The target is a DUF6894 domain-containing protein from an unclassified Bradyrhizobium, or possibly one domain of it: MPRYYFDVREAGSLAVDEEGIELLDIEAAQEAAARSLVDMARDALRRNSGDSTPHNLAIEVRDVAGPLLQAKFTVAADRPIR

The starting binder is an antibody Fv, numbered sequentially along each chain: VH: QVQLQESGPGLVKPSETLSLTCTVSGGRFIPGLRAWGWIRQPPGKGLEWIGSIYSITSSSYNPSLKSRVTISVDTSKNQFSLKMNSMTAADTAVYYCARGGGYYDSSGDYFKDAAFDYWGQGTLVTVSS VL: QSALTQPPSVSGAPGQRVAISCTGSSANIGADNSVHWYQQLPRTAPKLLIYGNDKRPSGVPDRFSGSQSGTSASLVITGLQPEDEADYFCQSWDDSLDAAVFGTGTKVTVL

Predicted complex (target, then binder):
Amino acid sequence: MPRYYFDVREAGSLAVDEEGIELLDIEAAQEAAARSLVDMARDALRRNSGDSTPHNLAIEVRDVAGPLLQAKFTVAADRPIR
Amino acid sequence: QVQLQESGPGLVKPSETLSLTCTVSGGRFIPGLRAWGWIRQPPGKGLEWIGSIYSITSSSYNPSLKSRVTISVDTSKNQFSLKMNSMTAADTAVYYCARGGGYYDSSGDYFKDAAFDYWGQGTLVTVSS
Amino acid sequence: QSALTQPPSVSGAPGQRVAISCTGSSANIGADNSVHWYQQLPRTAPKLLIYGNDKRPSGVPDRFSGSQSGTSASLVITGLQPEDEADYFCQSWDDSLDAAVFGTGTKVTVL
């Protein structure tokens, strides 16, 4: 089975996946990235509900040949000015 | 190198709730990519799977413990946790956290067939008054 | 509650071969669920030894091998060494329980 690598980009910081995981095909890798992004975004939103700072989250998928796809999520909330 | 470490109280009174945390280091904790489990071992006895979490919304539990166990994740802290209600002396054991390796396919059984490839060192939890 | 059945103990002299059986059912090993093996040295955490029936993680010597047939699996240790004295557990998923099940454990003694 092909090995896919899931790098996580959060607020400009990149966590490189040096281990990777063997998955059946690129469709499995896309599903894994999408599911993981939703979970991480949901948790990030819950923890930052009182913070209006923009929050960017991405999972960048690659194989041994290079980049394949990116799943991306962006949220921002405005604070009233008083 | 991925490393796991359990933390929490070593002593719990009967009927109280056990709360343990597993901290993942040497890599980013990504829920939904791998399985994350809790396994316990009573002194001098075998291994018992407590449960595993696969995503924030997807988990499986040992049927004999399911009514009193919850596993949760905190991605911002690279942690996952175990809560076990109504502790008794029979729950005295070494508690391990572990990572499940595996692969994903369209069948949906990806995480369940996985081996536990990294284990924490274990923490002894004693239930006594 | 269900466990995979293993012999309580096996023994061998240094350099010999020992085999550990892991007997399951049609709900676990017999349902094409993989068998994994763990080594547990005294007072330490379990360590993954064999995964996916017969695969060795990096750093595990090739004198350890696994196999699966029907509803059973086997771990074989060749060239037995004193440091192999440990407890060994098999593990598989059980479809009927919807649970991970471990074997009862086997203590390997080096004579």

The site combines a helical face running from E31 to R47, strand residues including F6, V8 and A15, and loops carrying M1 and the acid-rich stretch from V16 to L24. All structures and binding outcomes here come from prediction, and none has been measured.

At the start, heavy-chain R34 and R99 form salt bridges with target E19, while heavy-chain L33 rests on F6 and I56 on D39 and D43. Each trial mutates the best design so far, called the parent.

In trial 1, heavy-chain R34T/Y104F appears to compromise predicted binding severely. In the parent, R34 of CDR-H1 pairs with target E19, hydrogen-bonds to the G20 backbone and lies against I21, whereas Y104 of CDR-H3 only grazes E22, L23 and L24. The variant cannot be placed reliably on the target. Threonine has neither arginine's reach nor its charge, making R34T the likelier cause, though the mutations are not separated.

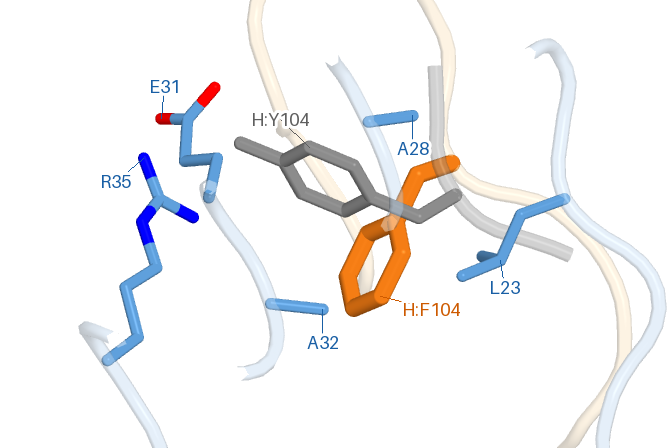
Heavy-chain Y104F is shown near target L23, E31, A32 and R35, with the old side chain gray, the new one orange and the target's residues blue. Dashes in these pictures mark polar contacts in a single prediction; the text follows the consensus of the predictions, so the two can differ.

In trial 2, the heavy-chain G32S/I56T variant is predicted to bind better than the parent. G32 in CDR-H1 only brushes the target helix, but serine hydrogen-bonds to S36. In CDR-H2, threonine keeps the packing of I56 against target D39 and D43 and adds side-chain and backbone hydrogen bonds to D39. Small hydroxyl groups plausibly suit this polar surface, and either or both may be responsible. Both mutations are carried forward.

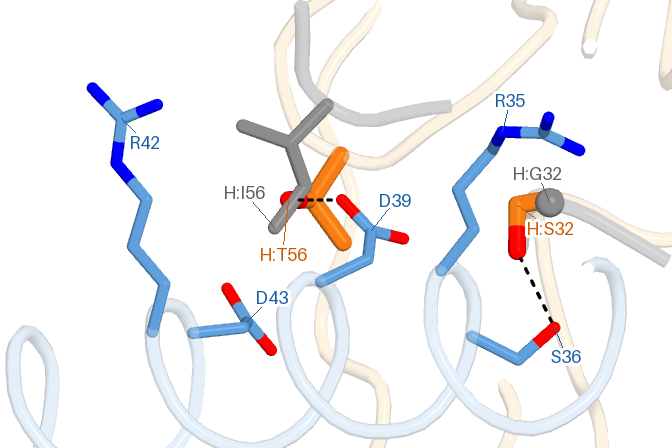
Heavy-chain G32S/I56T is shown with target R35, S36, D39, R42 and D43.

Trial 3 assesses heavy-chain L33I/T57R, whose modelled binding is far weaker than the parent's. L33 packs on target F6, and isoleucine reaches I21 and A32 as well, but neighbouring heavy-chain S32 loses its hydrogen bond to S36. In CDR-H2, T57 hardly meets the target, while arginine lies against target R42, bringing positive charges together. Either a disturbed CDR-H1 or repulsion could explain the loss.

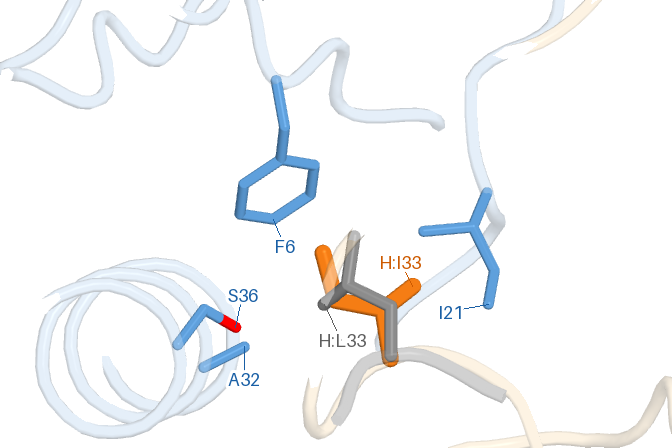
Heavy-chain L33I is shown with target F6, I21, A32 and S36.

What heavy-chain L33I with light-chain K55R does in trial 4 is sharply reduce predicted binding. Position 55, in CDR-L2, has no lasting target contact as lysine or arginine. Isoleucine adds target I21 to leucine's contact with F6, and again the hydrogen bond from heavy-chain S32 to S36 disappears. Isoleucine branches closer to the backbone than leucine, which may unsettle the loop.

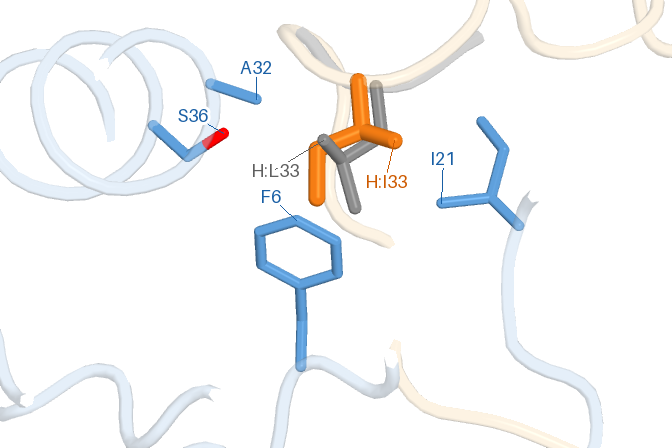
Heavy-chain L33I is drawn among target F6, I21, A32 and S36.

In trial 5, heavy-chain L33I/Y104S appears to weaken modelled binding greatly. Y104 packs on target L23 in this parent, while serine only skims M1 and E22. I33 touches F6, I21 and S36, and heavy-chain S32 trades its hydrogen bond to S36 for one to D39. With different partners, L33I keeps accompanying a large loss and the same broken bond, so it is the probable culprit despite its extra contacts.

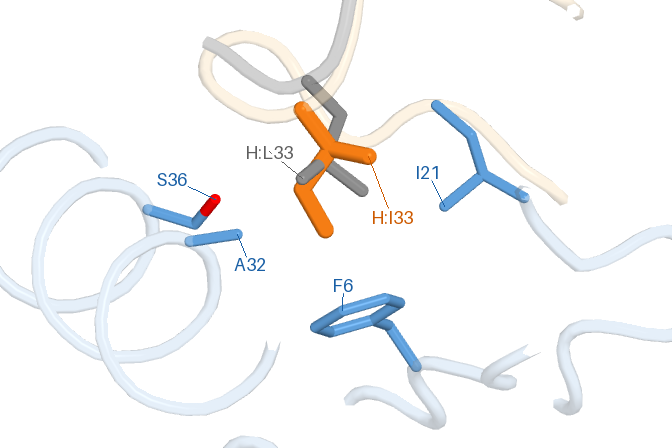
Target F6, I21, A32 and S36 are drawn around heavy-chain L33I.

Next to the parent, the heavy-chain T57R/F111Q variant of trial 6 is expected to bind worse. Arginine again replaces a glancing contact with packing on the like-charged target R42. Position 111 in CDR-H3 has no stable target contact before or after. Repulsion may contribute, as may an unseen effect of removing the ring from the loop.

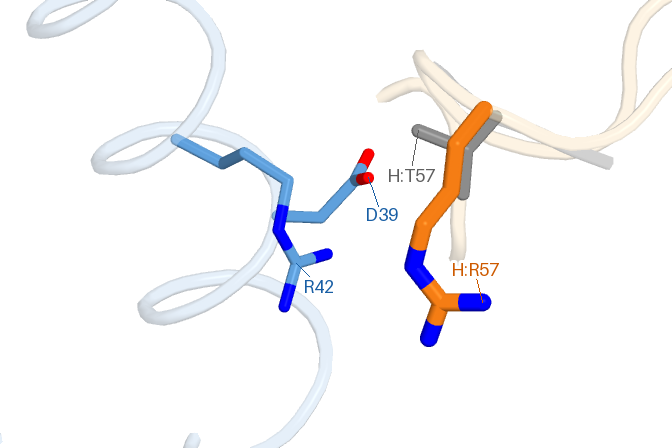
Heavy-chain T57R is shown with target D39 and R42.

Trial 7 pairs heavy-chain T57R with light-chain D95S, and computed binding is weaker than the parent's. Position 95 in CDR-L3 stays clear of the target as either residue. The visible change is once more R57 against target R42, which suggests that it is unhelpful in this setting, although it is not tested alone.

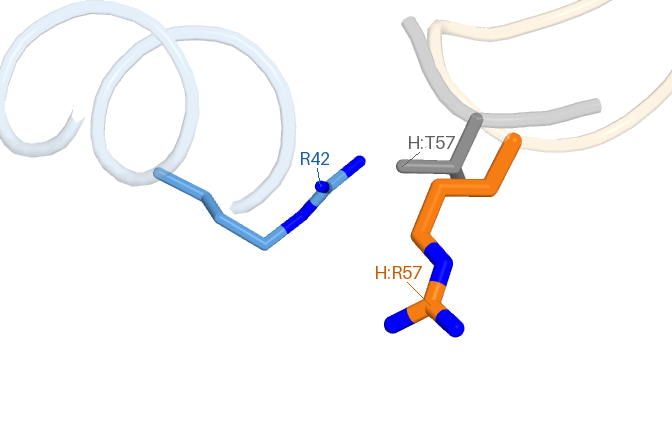
Heavy-chain T57R is shown beside target R42.

In trial 8, heavy-chain T57R/Y104S boosts predicted binding. R57 still lies against target R42, but position 104 exchanges tyrosine's packing on L23 for a backbone-to-backbone hydrogen bond with E22. The pose shifts, and heavy-chain R28 of CDR-H1 leaves target V8 and E10 for a salt bridge with D17 and a hydrogen bond to the F6 backbone.

Since T57R lowers predicted binding with its other partners, Y104S is the likelier driver, perhaps by letting the CDR-H3 backbone approach the target loop. That bond is absent in trial 5, so the benefit seems to depend on context. Both mutations join the parent.

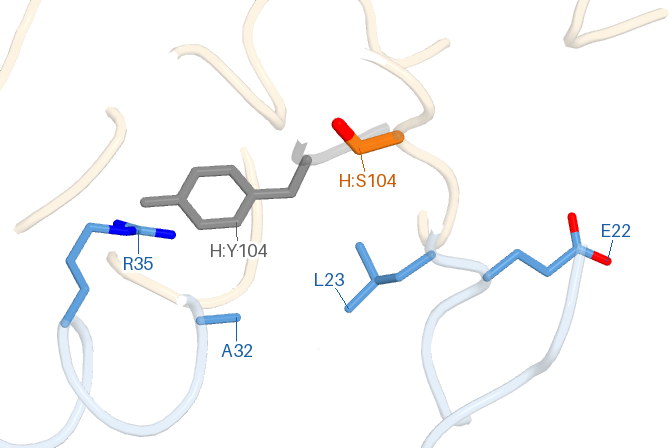
Heavy-chain Y104S is shown with target E22, L23, A32 and R35.

In trial 9, heavy-chain G102S/Y103H appears to compromise predicted binding. In the parent's CDR-H3, G102 makes a backbone hydrogen bond with target E22, and Y103 packs on M1. Serine touches I21 instead, histidine finds no regular partner, and heavy-chain R28 loses D17 and F6. Glycine may allow a backbone shape that serine resists, while the smaller ring may fall short of M1.

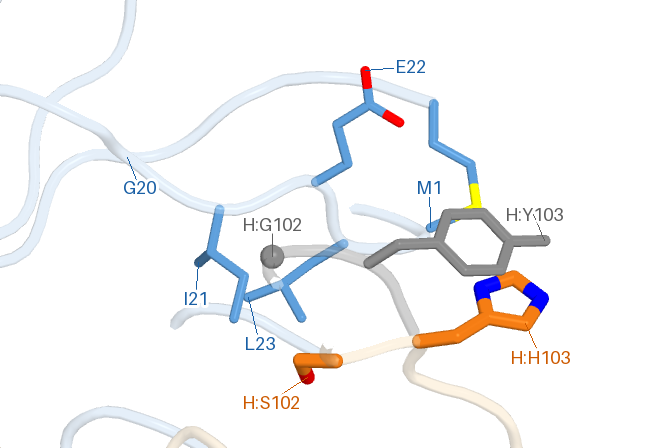
Heavy-chain G102S/Y103H is shown with target M1, G20, I21, E22 and L23.

Trial 10's heavy-chain R99Y/S104A variant is modelled to bind far worse than the parent. R99 in CDR-H3 forms a salt bridge with target E19, which uncharged tyrosine merely grazes. Alanine at 104 loses the backbone bond to E22, and heavy-chain R28 swings back to E10. Both holds on the acidic loop go together, so their shares are unknown.

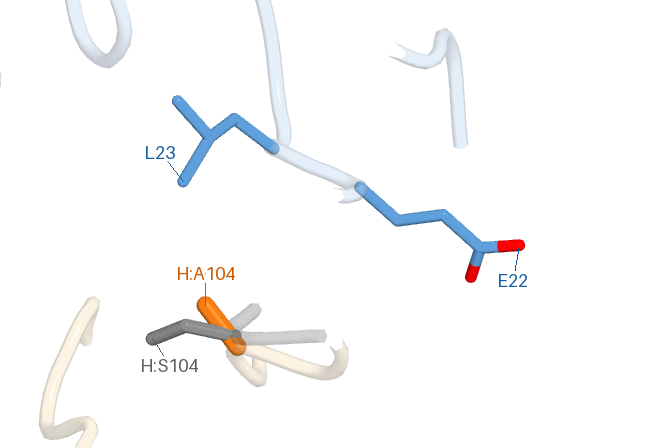
Heavy-chain S104A is shown with target E22 and L23.

Trial 11 assesses heavy-chain Y118G with light-chain Y51L, and predicted binding is far below the parent's. Y51, a framework residue, packs on target E22 and hydrogen-bonds to it, whereas leucine has no hydroxyl and loses contact. Y118 in CDR-H3 only brushes E19, and glycine loses even that. The lost hold on E22 is the clearer explanation, but Y118 may also support its own loop.

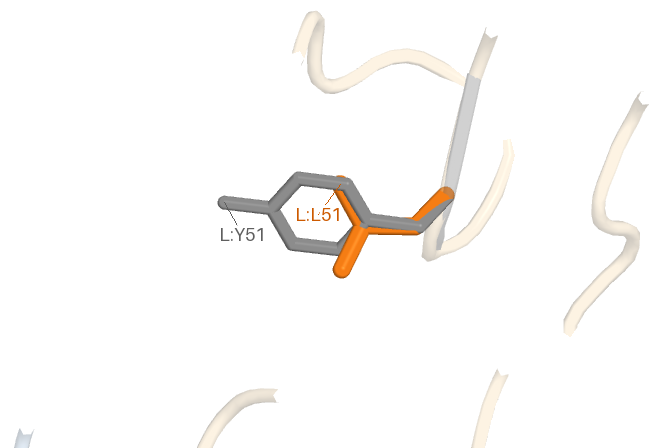
Light-chain Y51L is shown with the old binder laid onto the new pose and no target residue close enough to draw.

What heavy-chain R34G/Y54N does in trial 12 is greatly reduce predicted binding. Glycine removes the side chain that engages target E19, G20 and I21, while Y54 in CDR-H2 has no consistent target contact to lose. As in trial 1, no trustworthy pose emerges. The shared loss of R34 suggests that it anchors the complex.

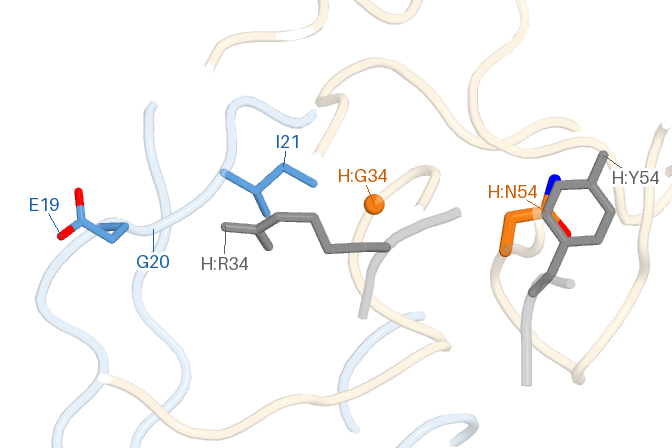
Heavy-chain R34G/Y54N is shown with target E19, G20 and I21.

In trial 13, heavy-chain Y54N/Y110R appears to weaken computed binding severely. Y110 in CDR-H3 packs on target A32, but arginine makes no lasting contact, and heavy-chain R28 lets go of D17 and F6. A ring may cover this patch of helix better than a flexible, charged side chain. Position 54 remains off the target, yet Y54N features in another large loss, so an indirect role is possible.

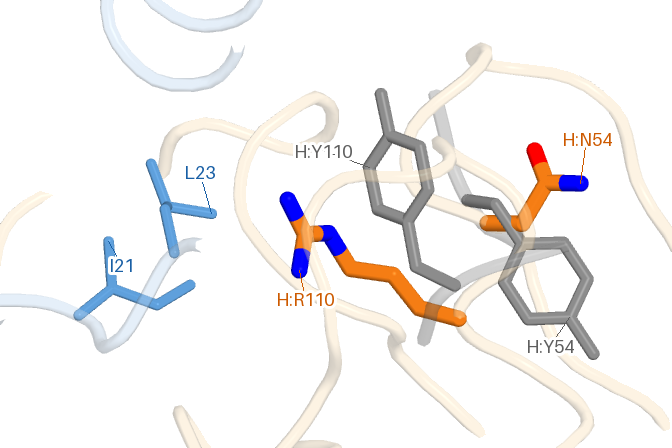
Heavy-chain Y54N/Y110R is shown near target I21 and L23, with the old binder laid onto the new pose.

Next to the parent, the light-chain D32G/K55R variant of trial 14 is predicted to bind better. Position 32 in CDR-L1 has no regular target contact either way. Unlike lysine, R55 packs on target M1 and forms a salt bridge with E22. It makes neither contact in trial 4, so the pose adopted in trial 8 may bring them within reach. Removing a negative charge with D32G could also help against an acidic target, and both mutations are kept.

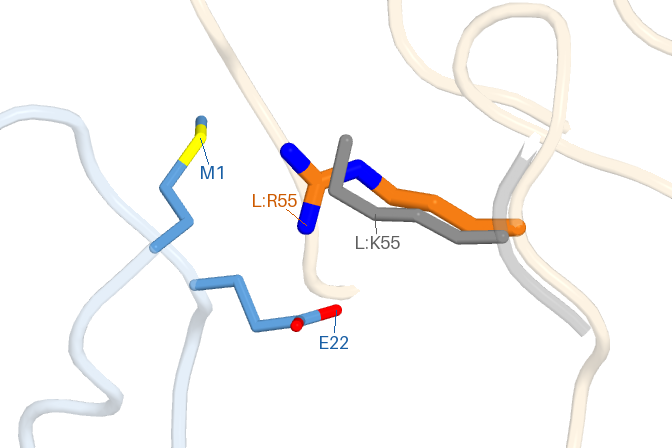
Light-chain K55R is shown with target M1 and E22.

Trial 15 assesses heavy-chain Y103K/F111N, whose expected binding is far weaker than the parent's. Y103 packs on target M1 and E22, and F111 now packs on I21, but neither replacement holds a contact. The pose shifts, returning heavy-chain R28 from D17 to E10. Even beside an acidic loop, lysine's charge seems not to make up for the lost aromatic surfaces.

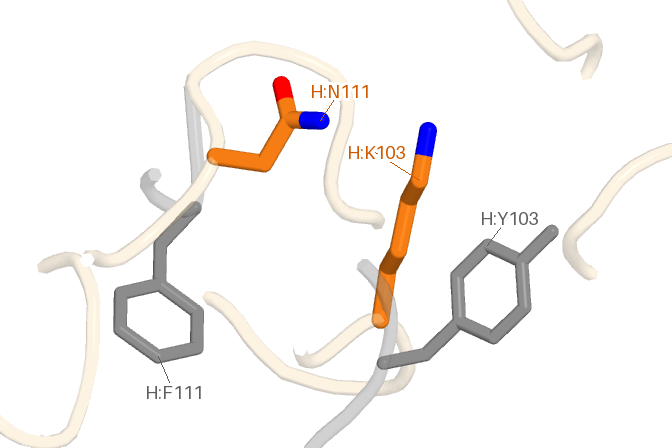
Heavy-chain Y103K/F111N is shown with the old binder laid onto the new pose and no target residue near enough to draw.

The best design comes from trial 14 and carries heavy-chain G32S/I56T/T57R/Y104S and light-chain D32G/K55R. It is predicted to bind far better than the start, with a confidently modelled interface: VH: QVQLQESGPGLVKPSETLSLTCTVSGGRFIPSLRAWGWIRQPPGKGLEWIGSIYSTRSSSYNPSLKSRVTISVDTSKNQFSLKMNSMTAADTAVYYCARGGGYSDSSGDYFKDAAFDYWGQGTLVTVSS VL: QSALTQPPSVSGAPGQRVAISCTGSSANIGAGNSVHWYQQLPRTAPKLLIYGNDRRPSGVPDRFSGSQSGTSASLVITGLQPEDEADYFCQSWDDSLDAAVFGTGTKVTVL

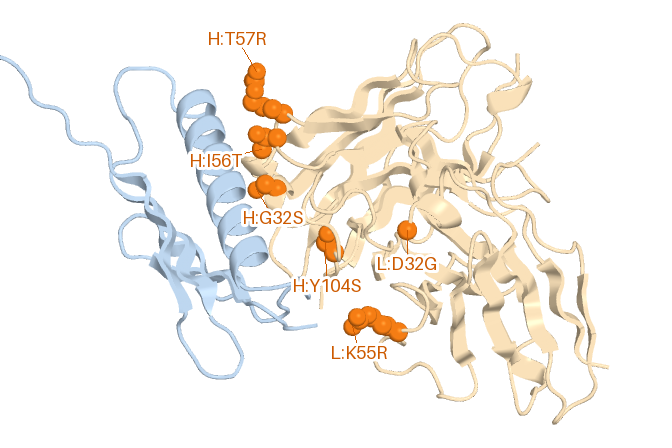
The final complex is shown with the target pale blue, the binder pale orange and the side chains that differ from the start as orange spheres.

For this target, the predictions favor arginines facing the acidic loop: heavy-chain R34 and R99 at E19, heavy-chain R28 at D17 and light-chain R55 at E22. Target E22 also takes hydrogen bonds from light-chain Y51 and the backbones of heavy-chain G102 and S104. Along the helix, the models prefer small hydroxyl side chains, with heavy-chain S32 at S36 and T56 at D39. Nonpolar patches appear to suit heavy-chain L33 on F6, Y103 on M1 and F111 on I21, while heavy-chain Y110 covers E31 and R35.

The predictions argue against shortening heavy-chain R34, putting isoleucine at heavy-chain 33, or replacing the contacting aromatics at heavy-chain 103, 110 and 111 with polar or charged residues. Heavy-chain R57 beside target R42 may be merely tolerated. Because every mutation is tested with a partner, these preferences remain inferences, firmest where the same result recurs.